The starting design was a nanobody that sat across helices and neighbouring loops of its target, the endonuclease YncB (thermonuclease family) from Hyphomicrobiales. All structures and effects on binding described here came from computation, not experiment.

Target sequence: MRAVNHSFSNLTFVGTALAIITLTTPAITMPICTGGDRAARQVTCIVDGDTGWERGRKWRAKGVDTPEISHADCAAEKHAGIAARDRLRELMAGGYEIEWSGARGSFGRDLVTVRLADGRDAGQVLITQGLSQPWPNDGNPWC

Starting nanobody: EVQLVESGGGLVQAGGSLRLSCVASGIIKSDGLLAWYRQPPGNERDWVATIVGSWIFYADSVKGRFTVSRDNAKNTLYLQMNSLEPEDTATYYCWDAVNKIWGQGTLVTVSS

Numbering is sequential along each chain, not by an antibody scheme. The nanobody's CDR1 lay against target T128 and Q129. CDR2 covered the target helix bearing H79, A83, D86 and R87 and reached L131, while CDR3 met Q129, P141 and W142. Framework residues Y37 and W47 rested near the beginning of that helix, with Y37 also hydrogen-bonding to the backbone of target W142.

## Step 1: position 31

In CDR1, D31->S replaced an aspartate that packed against target Q129 and made a backbone hydrogen bond to it. The result was a large predicted loss, with no reliable pose. Serine keeps the backbone groups, so the carboxylate may have mattered.

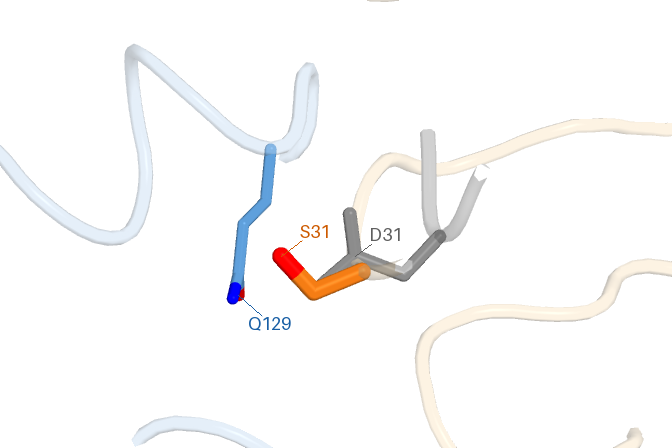
D31->S beside target Q129, with the old side chain gray, the new one orange and target residues blue. These views use one predicted model apiece and draw its polar contacts as dashes; the discussion ignores those that don't recur across predictions.

## Step 2: position 31

D31->T put a branched, neutral side chain at the same Q129 contact. It ranked far lower and could not be placed confidently. With neither hydroxyl residue substituting, aspartate's charge or its influence on loop shape seemed important.

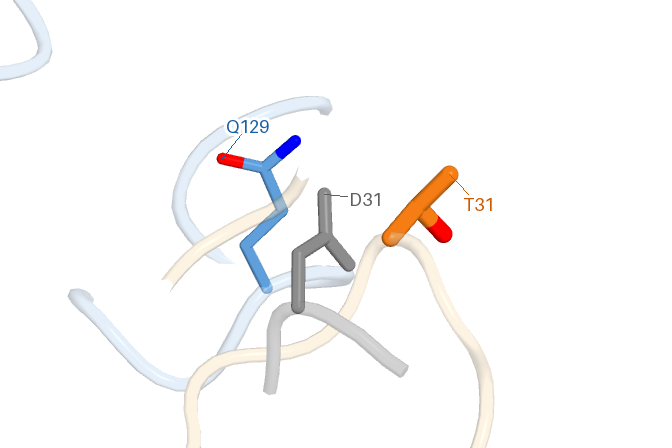
D31->T beside target Q129.

## Step 3: position 55

W55->P exchanged the CDR2 tryptophan lying on target D86 and R87. Predicted affinity fell sharply, and the pose became uncertain. Proline offers little reach toward the helix and may also have distorted the loop.

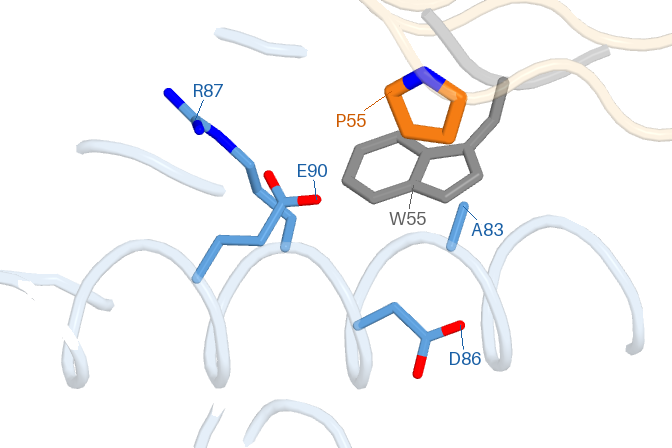
W55->P near target A83, D86, R87 and E90.

## Step 4: position 95

W95->V altered the CDR3 residue stacked against target P141 and W142. This was predicted to impair binding severely, leaving no dependable model of the complex. Valine probably could not cover those rings as a broad indole did.

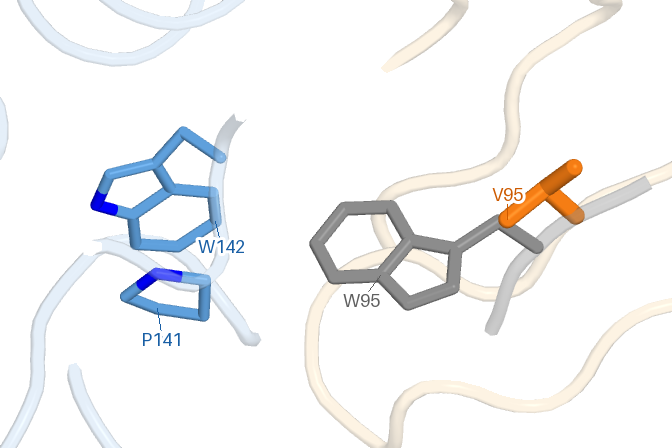
W95->V near target P141 and W142.

## Step 5: position 52

V52->A trimmed a CDR2 side chain that packed on target L131. The variant ranked lower. Alanine only grazed target A83 and L131, and although binder L33 gained contact with target A80, D31 lost its backbone hydrogen bond to Q129. Thinner hydrophobic packing may have been the cost in this setting.

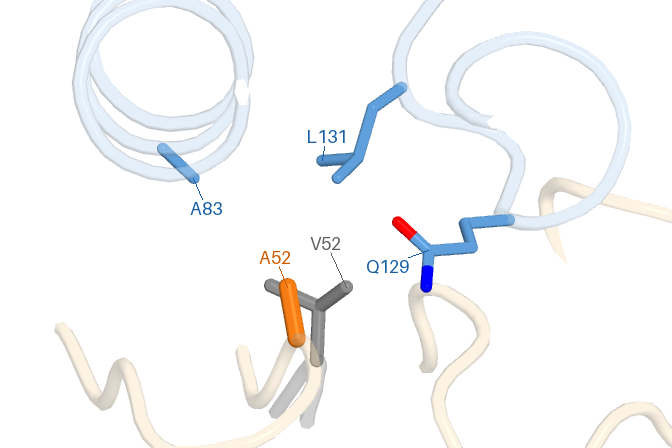
V52->A among target A83, Q129 and L131.

## Step 6: positions 31, 57 and 98

D31->T/F57->Y/V98->S changed two residues touching target Q129, along with F57, which lay on target H79 and A83. A large predicted loss followed, without a credible pose. D31->T had done as much alone, so little could be learned about its companions.

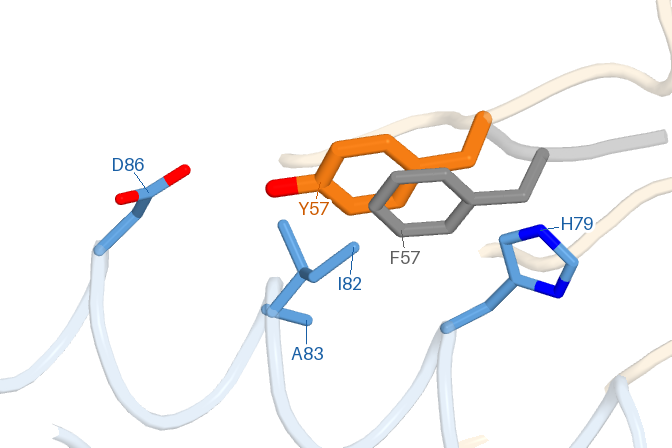
F57->Y near target H79, I82, A83 and D86.

## Step 7: position 98

V98->H enlarged the CDR3 residue resting on target Q129. It ranked far lower, and its placement was unresolved. The imidazole may have been too bulky so close to the target.

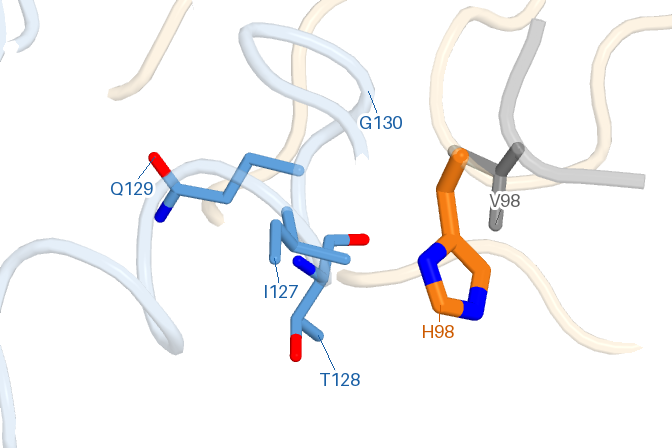
V98->H beside target I127, T128, Q129 and G130.

## Step 8: position 55

W55->Y put a phenol in place of the indole on target D86 and R87. It was predicted to improve binding and became the working design. Tyrosine packed on target A83 and D86 and hydrogen-bonded to E90, while binder L33 gained contact with target G130. It probably suited this partly acidic helix face by combining packing with a well-placed hydrogen-bond donor.

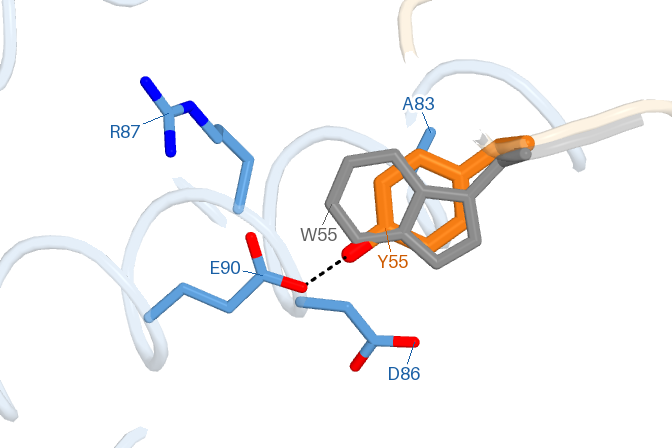
W55->Y against target A83, D86, R87 and E90.

## Step 9: position 98

V98->A shortened the valine on target Q129. Predicted affinity decreased steeply, no trustworthy pose emerged, and valine stayed. This design may have depended on that small packing contact.

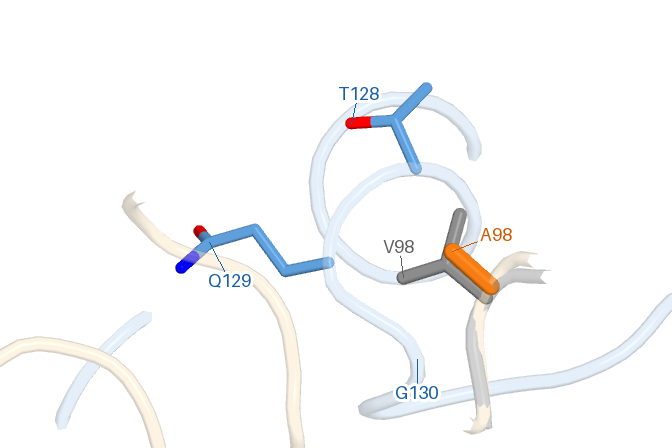
V98->A laid onto the earlier design's pose, near target T128, Q129 and G130.

## Step 10: positions 29, 52 and 100

K29->S/V52->A/K100->R shortened the residues packing on target T128 and L131, respectively, and replaced a CDR3 lysine that had no steady contact. The combination brought a predicted gain, and all three substitutions were carried forward.

S29 and A52 only brushed their old partners, but R100 formed a salt bridge with target D138, hydrogen-bonded to Q133 and packed on P141. Binder D31 exchanged its backbone hydrogen bond to Q129 for another hydrogen bond to that residue. Arginine's flat, charged guanidinium can bridge several partners and plausibly offset V52->A, earlier a predicted loss alone, but no variant isolated its contribution.

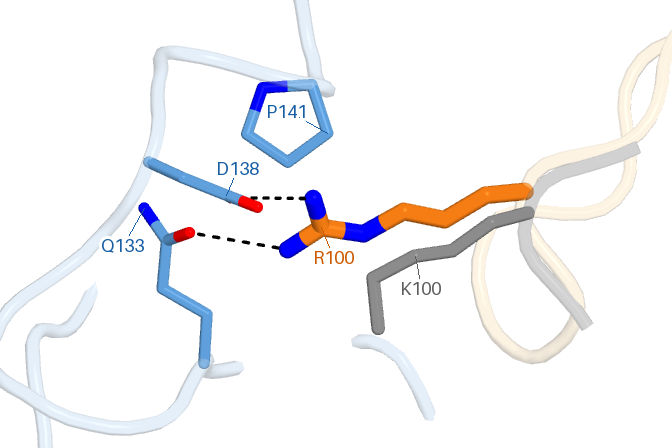
K100->R with target Q133, D138 and P141.

## Step 11: position 95

W95->M offered a flexible hydrophobic chain in place of the indole on target P141 and W142. The variant ranked far below the working design and had no convincing pose. As with valine, hydrophobicity alone seemed insufficient without a broad, rigid ring.

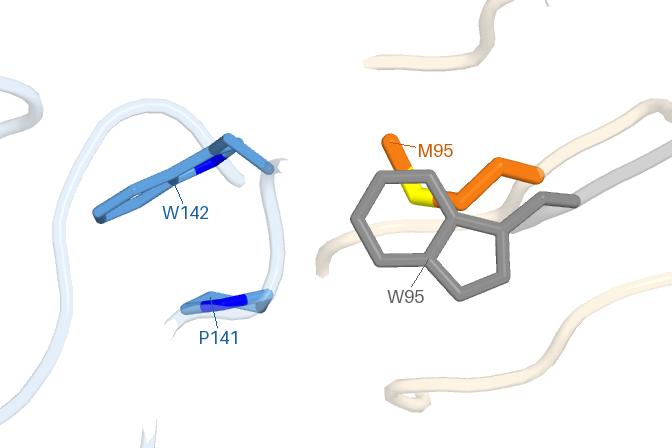
W95->M near target P141 and W142.

## Step 12: positions 29, 55 and 100

S29->H/Y55->G/R100->E changed a marginal contact with target T128, the tyrosine now hydrogen-bonded to target E90 and the D86 backbone, and the arginine paired with D138. Binding was predicted to suffer greatly, and the pose was indeterminate. Stripping the helix contact and bringing like charges together at D138 could each have contributed.

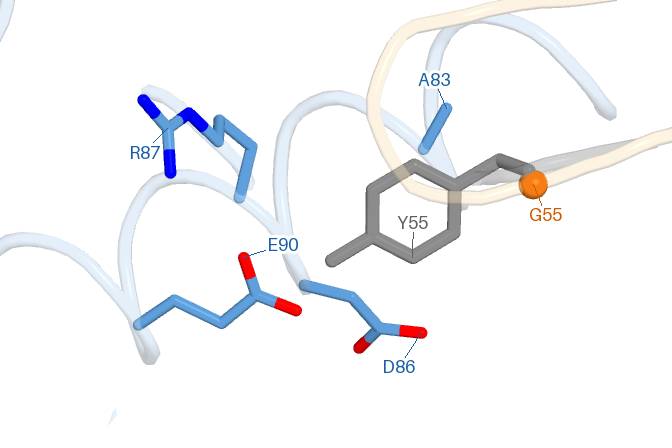
Y55->G laid onto the earlier design's pose, near target A83, D86, R87 and E90.

## Step 13: position 98

V98->A again trimmed the valine on target Q129, now in a design carrying S29, A52 and R100. This time predicted affinity increased, and the substitution joined the working design.

Alanine lightly touched target I127 through G130, and contacts shifted elsewhere. Binder D31 traded its Q129 hydrogen bond for a salt bridge with target R87, L33 moved its packing from G130 to L131, and Y55 lost contact with R87. Perhaps, with R100 anchoring CDR3, valine had become dispensable and a smaller residue let the nanobody settle differently. The contrast with step 9 showed how strongly a substitution could depend on its background.

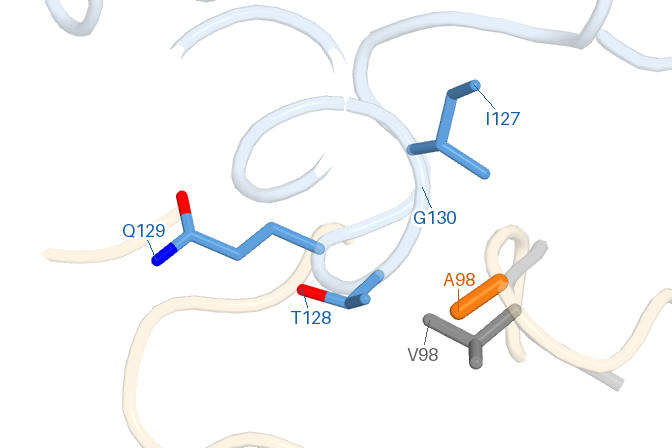
V98->A beside target I127, T128, Q129 and G130.

## Step 14: position 97

A97->G removed a CDR3 methyl group that packed on target G130. The ranking was essentially unchanged, and alanine was retained. Glycine scarcely reached G130. Binder D31 lost its salt bridge with target R87, but D31 and A52 made backbone hydrogen bonds to that arginine and Y55 packed on it again, so the changes may have balanced.

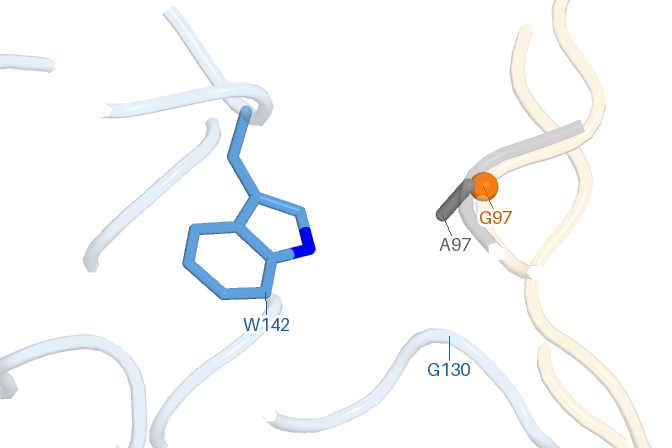
A97->G near target G130 and W142.

## Step 15: positions 32, 33 and 57

G32->S/L33->A/F57->I altered a glycine skimming target Q129, the leucine on target A80 and L131, and the phenylalanine now on H79 and I82. L33 also shared a backbone-to-backbone hydrogen bond with Q129. The predicted loss was large, with no reliable placement. Reduced packing or a less accommodating CDR1 backbone might explain it, though the effects were inseparable.

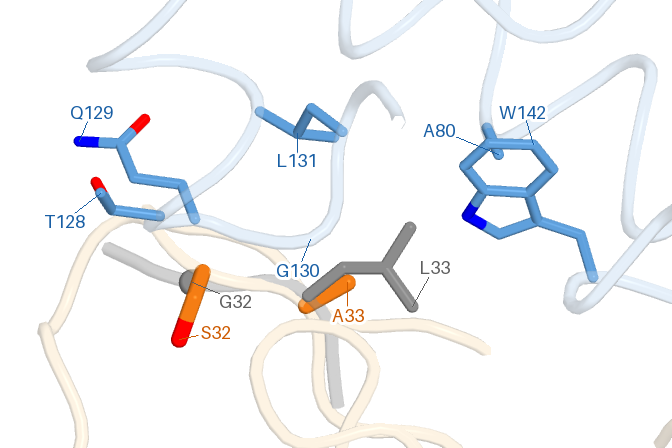
G32->S/L33->A laid onto the earlier design's pose, near target A80, T128 to L131 and W142.

## Step 16: positions 33, 57 and 100

L33->D/F57->T/R100->D made the residues on target A80/L131 and H79/I82 polar and reversed the charge facing target D138. The variant ranked far lower and yielded no dependable complex. A carboxylate in a hydrophobic site, a missing ring and charge repulsion were all plausible causes.

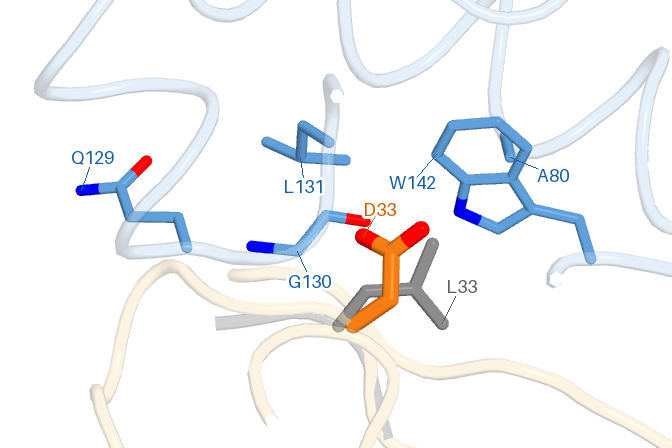
L33->D laid onto the earlier design's pose, near target A80, Q129, G130, L131 and W142.

## Step 17: position 55

Y55->R replaced the tyrosine that packed on target A83, D86 and E90 and hydrogen-bonded to the latter two. Predicted affinity held about level, so tyrosine remained. Arginine kept the packing on A83 and D86 and formed salt bridges with D86 and E90. The site apparently needed no aromatic ring, provided a long side chain could both pack and reach the acidic residues.

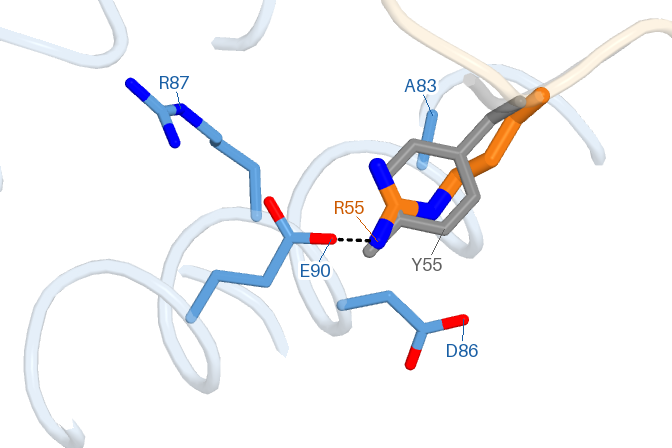
Y55->R against target A83, D86, R87 and E90.

## Step 18: positions 33, 57 and 100

L33->W/F57->N/R100->K enlarged the leucine on target A80 and L131, exchanged the ring on H79 and I82 for an amide, and restored lysine opposite D138. This was predicted to impair binding heavily, and no clear pose remained. Crowding, lost packing and the loss of arginine's network could each have played a part.

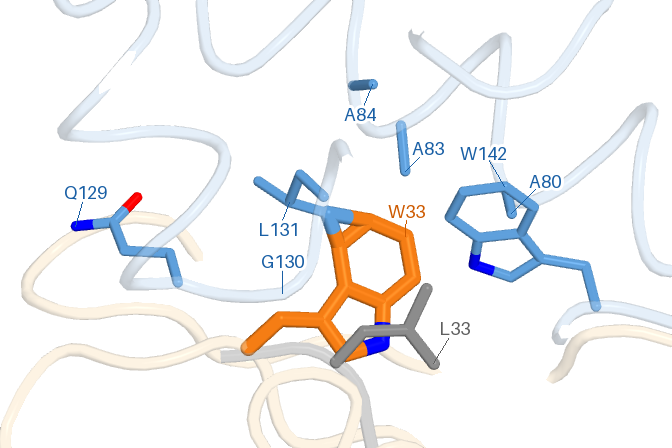
L33->W among target A80, A83, A84, Q129, G130, L131 and W142.

## What the target wants

The best design was that of step 13, carrying K29->S/V52->A/W55->Y/V98->A/K100->R. It had a confidently modelled interface and showed a large predicted gain over the start.

Final nanobody: EVQLVESGGGLVQAGGSLRLSCVASGIISSDGLLAWYRQPPGNERDWVATIAGSYIFYADSVKGRFTVSRDNAKNTLYLQMNSLEPEDTATYYCWDAANRIWGQGTLVTVSS

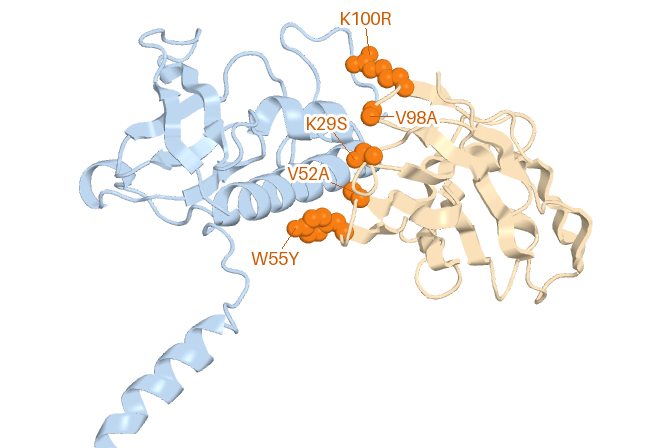
The final complex, with the target pale blue, the binder pale orange and side chains differing from the start as orange spheres.

The predictions favored tryptophan at binder position 95 against target P141 and W142, aspartate at 31 near Q129 and R87, and tyrosine or arginine at 55 facing D86 and E90. Arginine at 100 suited target D138, Q133 and P141, while L33 on A80 and L131 and F57 on H79 and I82 supplied hydrophobic packing, although these positions were changed only in combinations. Framework Y37 and W47 contacted the target in both the first and final designs and were never varied.

The predictions argued against serine or threonine at 31, proline at 55, smaller aliphatic residues at 95, histidine at 98 and, less directly, acids at 33 or 100. Alanines at 52 and 98 appeared in higher-ranking designs only alongside S29 and R100, so trimming those positions was favored only in that context.